A binder for this site on the Haemophilus influenzae usher protein has two kinds of chemistry to satisfy. The surface, built largely from strands and loops, sets aromatic and aliphatic side chains, which gain from burial, alongside polar and charged groups, which need new partners when water is pushed away.

The target sequence: MIDFETKRNRLVLFNLTRTNGELLPMASEAYDEQGQFVGYVVQNGVLFAGGLQQPKGTIKVSWGNGEQNQCHFDYSVNLDNATQMQQYEKVCQ

The starting binder, a nanobody: EVQLVESGGGLVQPGGSLTLSCAASGFIFENTPLAWYRQAPGKKRELVAGIFFFGIPGYMDSVKGRFTISRDNAKNSVYLQMNSLRAEDTAVYYCARLDGRRSYYGGRHDSWGQGTLVTVSS

This is the structural model for those sequences.
Amino acid sequence: MIDFETKRNRLVLFNLTRTNGELLPMASEAYDEQGQFVGYVVQNGVLFAGGLQQPKGTIKVSWGNGEQNQCHFDYSVNLDNATQMQQYEKVCQ
Amino acid sequence: EVQLVESGGGLVQPGGSLTLSCAASGFIFENTPLAWYRQAPGKKRELVAGIFFFGIPGYMDSVKGRFTISRDNAKNSVYLQMNSLRAEDTAVYYCARLDGRRSYYGGRHDSWGQGTLVTVSS
């Protein structure tokens, strides 16, 4: 489990919707391209991503087994400017 | 051995309130995400509310605004404050660790306790 305790200002929020417009389920898990856990969807389809190691890449979000219970999106963020929490709108497909 | 012991259930009238407690042992409690689930008769167990890293709470739409999840790391405990209770909230309530791909569908299978029964009835 990645410890997010000391890196609160490193959180990046992604407001996710699926291609049909539905919000992702609470407790959906997000992983980077290396398979590292980077966060949870907590509320209202918002992914709280505190474990990003790269400023750009692809995140896979999963809420169950199989292709029908996952989606992905590309991101590009600034990990070096940690003065405020960043927030983005993304479609997870 | 991992143990999660639920308590605080009971019989309450519609509109009433209850506080559920979950005492945890056998694992590093601090910063472990935890959740409350419920199972009504004849229904699948469903996620109700979770408490995530940094103490960030999340709620299913059916309980948002009425239920509040919280944790006390010093007491290794998680709580669910339930207000404005409705008949459809009648269920056995369970707490569990959030655990990967199973979080949406019921958490860890080998960790379920006996639960605590909440009955909302006039």

Residues are numbered sequentially along each chain, not by an antibody scheme. Every structure and outcome here comes from computational prediction, with nothing measured at the bench.

At the start, the binder's CDR2 loop lays Phe52, Phe53, Phe54 and Ile56 over a patch that includes target Leu11, Tyr40, Val42 and Phe48, while CDR1, CDR3 and the framework add further contacts. Each candidate is made from, and compared with, the best design so far: the incumbent.

Q: I'm tempted to drop binder Tyr105 to Gly from the panel. Would that mean missing a better binder?

A: No, it is predicted to bind about the same. This CDR3 tyrosine only grazes target Trp63, Gly64 and Asn69, and glycine makes no lasting contact, so the ring seems to contribute little. The starting design stays.

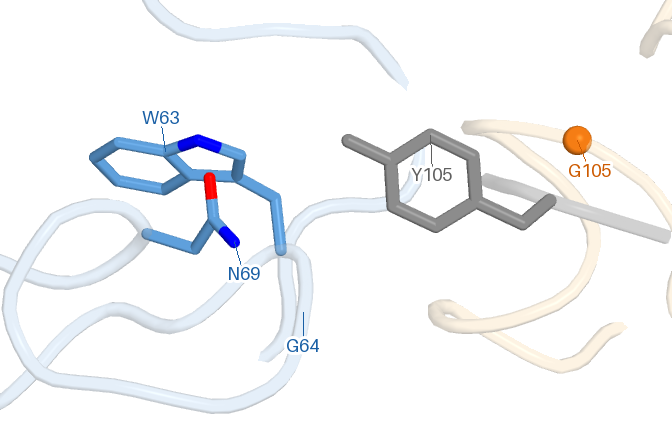
Binder Tyr105 to Gly, with the old side chain gray, the new one orange, and target Trp63, Gly64 and Asn69 blue. These views use one predicted model apiece and draw its polar contacts as dashes; some don't hold up in repeat predictions, and the text doesn't count them.

Q: If we introduce Asn31 to His and Phe52 to Tyr, should the binder improve?

A: No, expect a steep decline. In the incumbent, CDR1's Asn31 hydrogen-bonds to target Glu5, and Phe52 rests against target Met26, Ala27, Tyr40 and Val42. The candidate cannot be placed reliably. A hydroxyl may be costly in that greasy patch, but either substitution could be responsible.

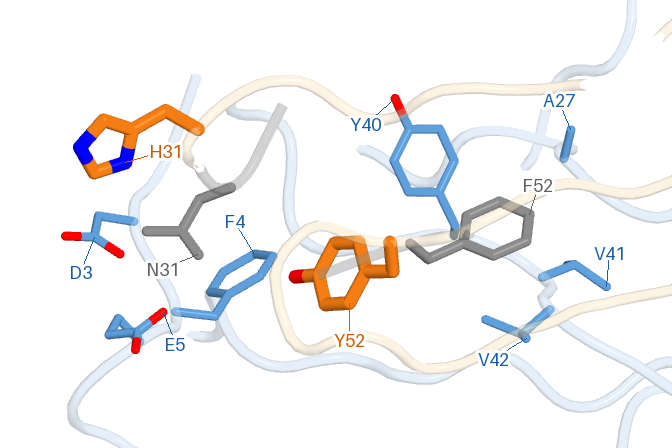
Binder Asn31 to His and Phe52 to Tyr, overlaid on the incumbent's pose near target Glu5, Tyr40 and Val42.

Q: Is it true that Phe52 to Tyr with Gly58 to Leu leaves binding unaffected?

A: No, predicted binding drops sharply, and the pose becomes uncertain. Binder Gly58, in CDR2, skims target Met26, Val42 and Gln43, where leucine may not fit. Tyrosine at 52 is again a suspect, though it is not tested alone.

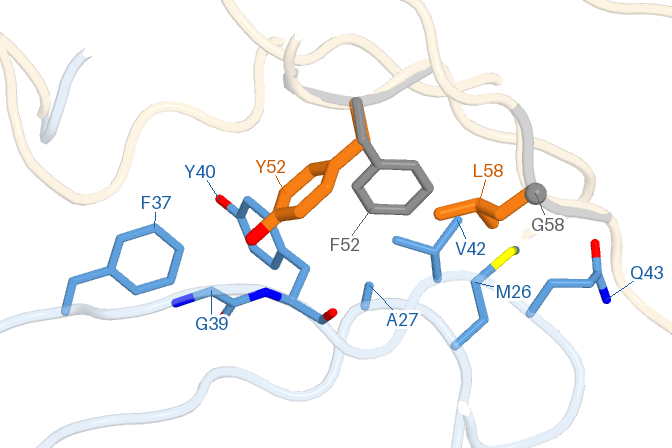
Binder Phe52 to Tyr and Gly58 to Leu, overlaid on the incumbent's pose near target Met26, Val42 and Gln43.

Q: Would skipping Phe54 to Asn with Gly100 to Tyr mean missing a better binder?

A: No, drop it; modelled binding is far weaker. Binder Phe54 contacts target Phe4, Glu5, Arg8 and Leu11, with a backbone hydrogen bond to Arg8, while CDR3's Gly100 has one to target Glu29. The candidate has no dependable pose, so lost nonpolar surface at 54 and crowding at 100 both remain possible.

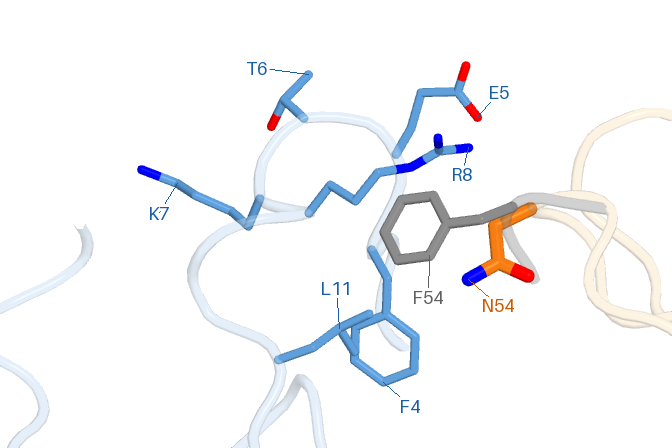
Binder Phe54 to Asn, overlaid on the incumbent's pose near target Phe4, Arg8 and Leu11.

Q: Should we expect Gly50 to Arg with Gly100 to Leu to improve the binder?

A: No, expect a large decline. Binder Gly50, in CDR2, lightly touches target Met26, and Gly100 bonds to target Glu29. Bulky replacements could crowd the interface or strain the loops, but no trustworthy arrangement emerges to show which.

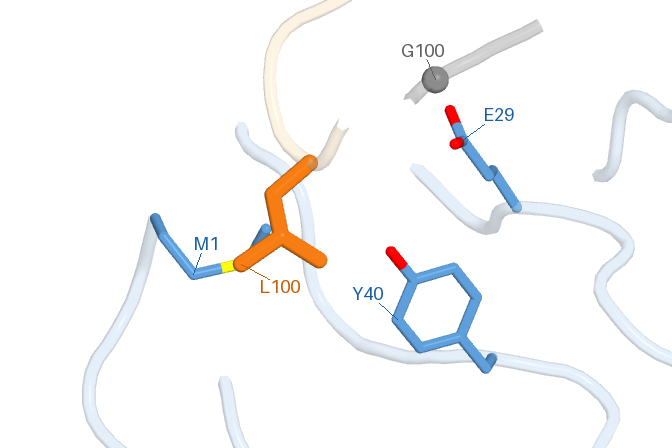
Binder Gly100 to Leu, overlaid on the incumbent's pose near target Met1, Glu29 and Tyr40.

Q: Does Asn31 to Phe with Phe52 to His leave binding unchanged?

A: No, computed binding falls a long way, and the binder's placement is unclear. Phenylalanine's side chain cannot reproduce the hydrogen bond to target Glu5, and histidine brings polarity to the patch around target Val42. Either loss could matter.

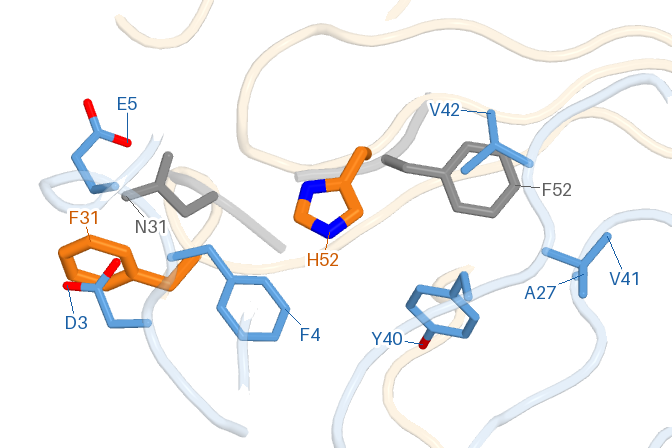
Binder Asn31 to Phe and Phe52 to His, overlaid on the incumbent's pose near target Glu5, Tyr40 and Val42.

Q: If I leave out Phe53 to Val, am I missing a better binder?

A: No, predicted binding declines. Binder Phe53 nestles against target Phe4, Tyr40 and Phe48, whereas the valine candidate finds no convincing pose. A short, branched side chain probably cannot span those aromatic rings. The starting design remains the incumbent.

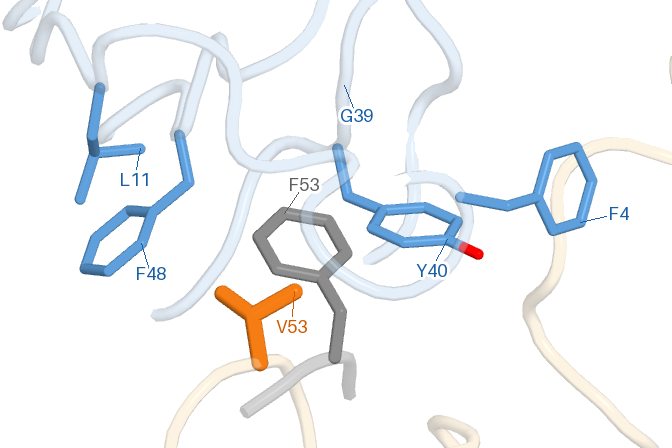
Binder Phe53 to Val, near target Phe4, Tyr40 and Phe48.

Q: If we introduce Gly100 to Pro, should the binder improve?

A: Yes, improvement is expected, and this becomes the incumbent. The backbone hydrogen bond to target Glu29 gives way to packing against target Phe37. Proline's compact ring suits an aromatic face and may also steady CDR3. Tyrosine and leucine here came with other substitutions, so they offer no clean comparison.

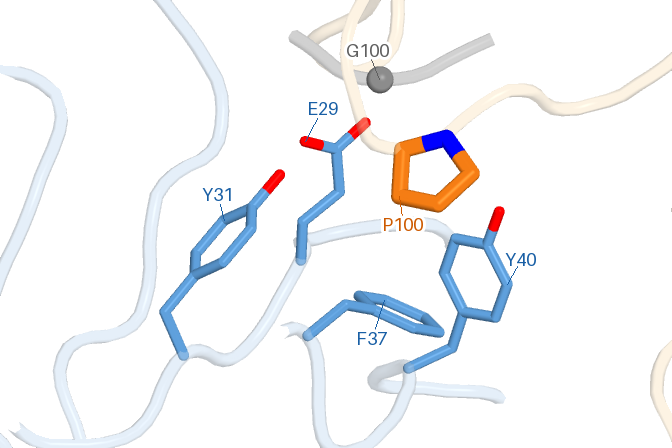
Binder Gly100 to Pro, near target Glu29, Phe37 and Tyr40.

Q: Is it true that Tyr105 to Ile leaves binding unaffected?

A: Yes, essentially, in the prediction. Binder Tyr105 now lies against target Pro25; isoleucine meets target Glu29 and Ser62 instead, while binder Met60 loses touch with target Met26. The exchange appears to be even, and the incumbent stays.

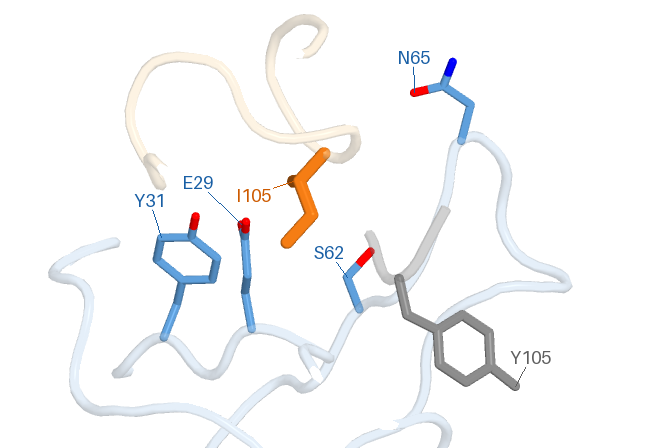
Binder Tyr105 to Ile, with the incumbent overlaid on the candidate's pose, near target Glu29 and Ser62.

Q: Would dropping Pro57 to Thr cost us a better binder?

A: Yes, keep it; it is predicted to bind better and becomes the incumbent. Both residues at this CDR2 position merely brush target Val42 and Gln43, and binder Met60 loses its contact with target Met26. The contacts do not explain the gain.

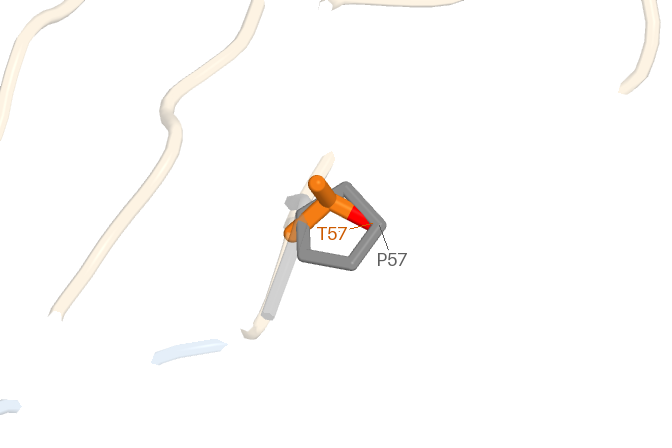
Binder Pro57 to Thr, with no target residue close enough to draw.

Q: Should we expect an improvement from Tyr104 to Phe?

A: No, expect no meaningful change. CDR3's Tyr104 leans on target Glu29 and Gly64, while phenylalanine holds no consistent contact. That packing seems dispensable, and the incumbent keeps its tyrosine.

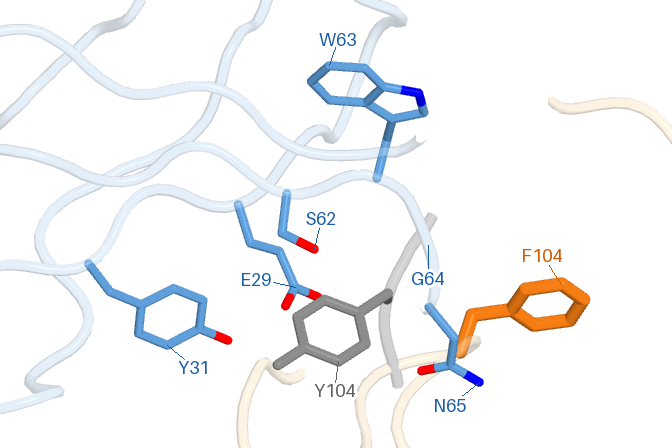
Binder Tyr104 to Phe, near target Glu29 and Gly64.

Q: Would Leu98 to Val leave binding as it is?

A: No, modelled binding drops, so leucine stays. In CDR3, Leu98 makes a backbone hydrogen bond to target Tyr40, whereas valine only packs against that residue. Valine branches close to the main chain and may nudge it out of bonding position.

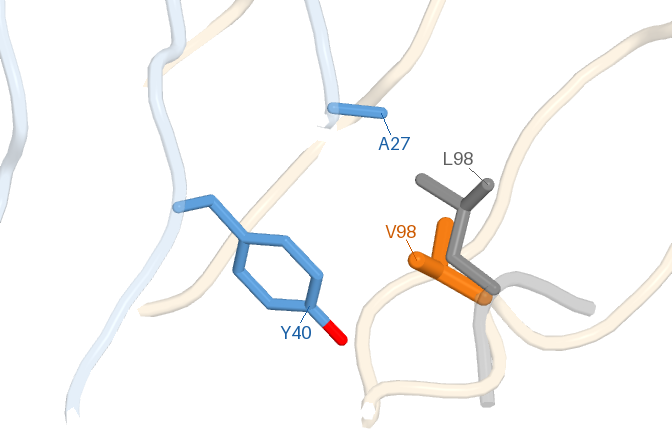
Binder Leu98 to Val, near target Ala27 and Tyr40.

Q: Suppose I drop Gly55 to Asp with Asp99 to Val. Do I miss a better binder?

A: Yes, predicted binding improves, and both substitutions enter the incumbent. Binder position 55 has no stable target contact before or after, and position 99 only grazes target Glu29 and Tyr40 either way. The visible changes lie elsewhere: binder Arg101 gains a salt bridge and a backbone hydrogen bond with target Glu29, plus a hydrogen bond to target Ser62. Meanwhile, binder Phe53 and Phe54 lose contact with target Phe4 and Glu5, respectively.

Removing a negative charge near target Glu29 may let the arginine settle in, but neither substitution can claim the credit alone.

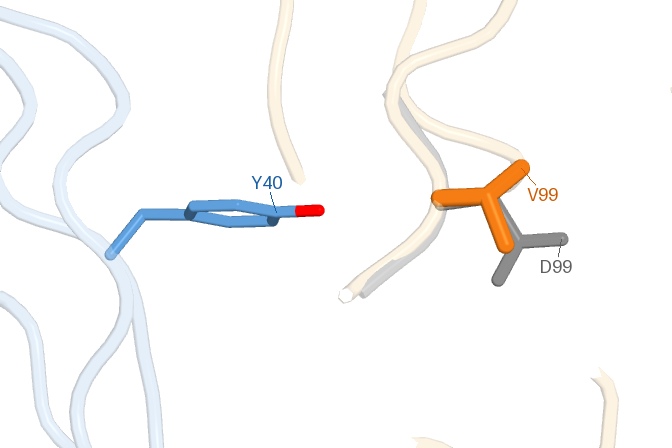
Binder Asp99 to Val, near target Tyr40.

Q: If we introduce Tyr104 to Phe into this incumbent, should it improve?

A: No, expect much the same binding. Binder Tyr104 now has no regular partner; phenylalanine brushes target Met1, and binder Phe53 regains target Phe4. Neither contact appears to count for much, and the incumbent stands.

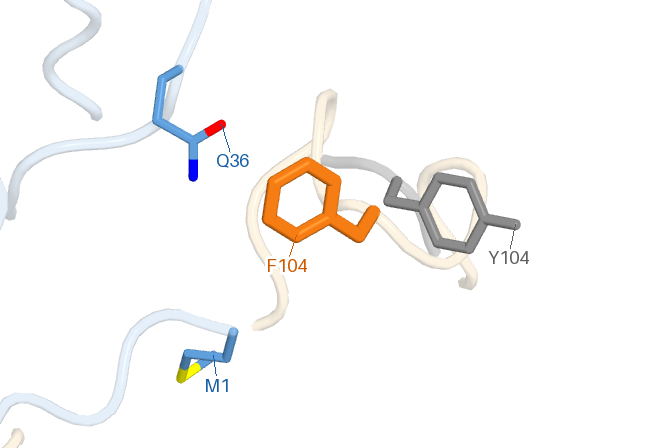
Binder Tyr104 to Phe, near target Met1 and Gln36.

Q: Is binding unaffected by Pro33 to Leu with Pro100 to Lys?

A: No, predicted binding plunges, leaving no credible pose, and both prolines stay. CDR1's Pro33 sits against target Tyr40, and Pro100 against target Phe37 and Tyr40. Longer, more flexible residues may spoil both that fit and the loop shapes, though their separate effects are unknown.

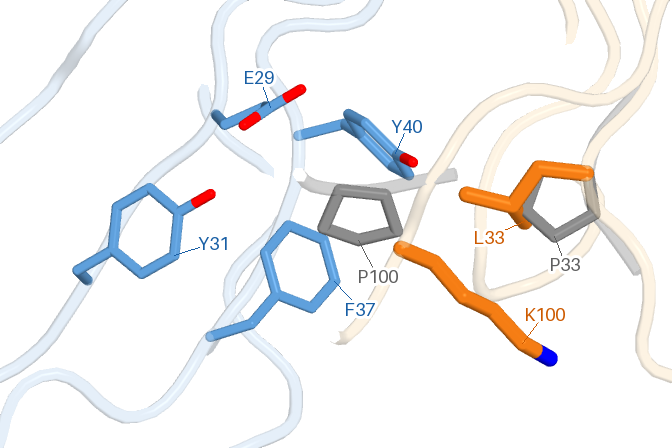
Binder Pro33 to Leu and Pro100 to Lys, overlaid on the incumbent's pose near target Phe37 and Tyr40.

Q: Would omitting Phe54 to Tyr mean missing a better binder?

A: No, computed binding is about the same, so phenylalanine stays. Binder Phe54 now touches target Lys7 and Leu11, and tyrosine retains only Leu11. An aromatic ring against that leucine may be enough.

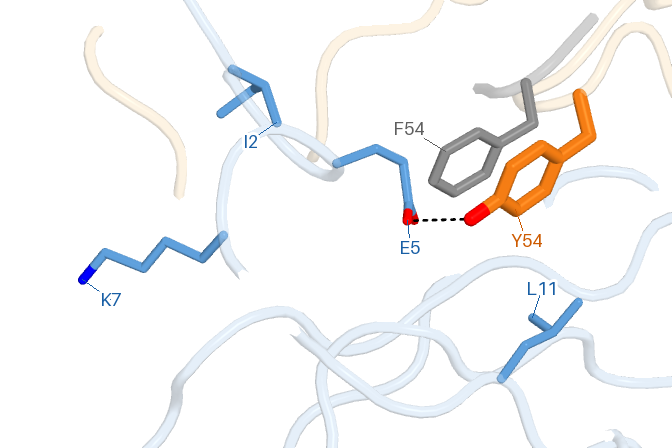
Binder Phe54 to Tyr, near target Lys7 and Leu11.

The best design overall carries Gly55 to Asp, Pro57 to Thr, Asp99 to Val and Gly100 to Pro. It is predicted to bind far better than the start, with moderate confidence in the modelled interface.

Its sequence: EVQLVESGGGLVQPGGSLTLSCAASGFIFENTPLAWYRQAPGKKRELVAGIFFFDITGYMDSVKGRFTISRDNAKNSVYLQMNSLRAEDTAVYYCARLVPRRSYYGGRHDSWGQGTLVTVSS

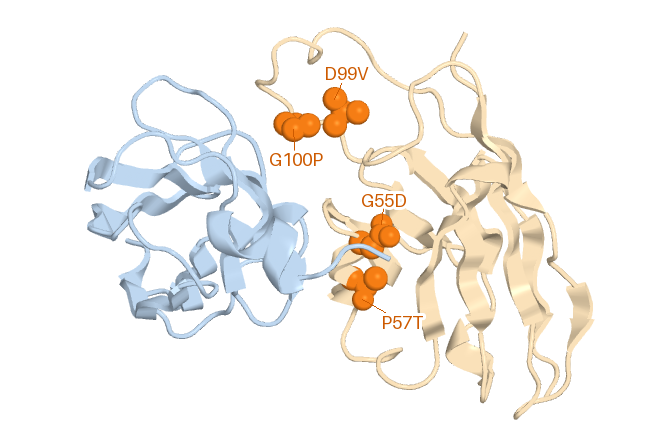
The final complex, with the target pale blue, the binder pale orange and the side chains that differ from the start as orange spheres.

The predictions favor a nonpolar core around target Tyr40, Val42 and Phe48, covered by binder Pro33, Phe52, Phe53 and Ile56, with phenylalanine or tyrosine at 54 against target Leu11. Binder Leu47 adds packing against target Met26, and Tyr59 a backbone hydrogen bond to target Gln43, though these two and Ile56 are untested.

In CDR3, they favor leucine at 98 with its backbone bond to target Tyr40, proline at 100 against target Phe37, and Arg101 paired with target Glu29. Binder Arg102 engages target Tyr31, although it sits near the like charge of target Lys60. Binder Thr57 and the Asp55 and Val99 pair help with little direct contact, while positions 104 and 105 tolerate the substitutions tried.

The clearest things to avoid are valine at binder 53 or 98. Evidence from paired substitutions also suggests caution with polar rings at 52, losing the ring at 54, bulk at 50 or 58, long or bulky side chains at 100, and replacing Asn31 or Pro33.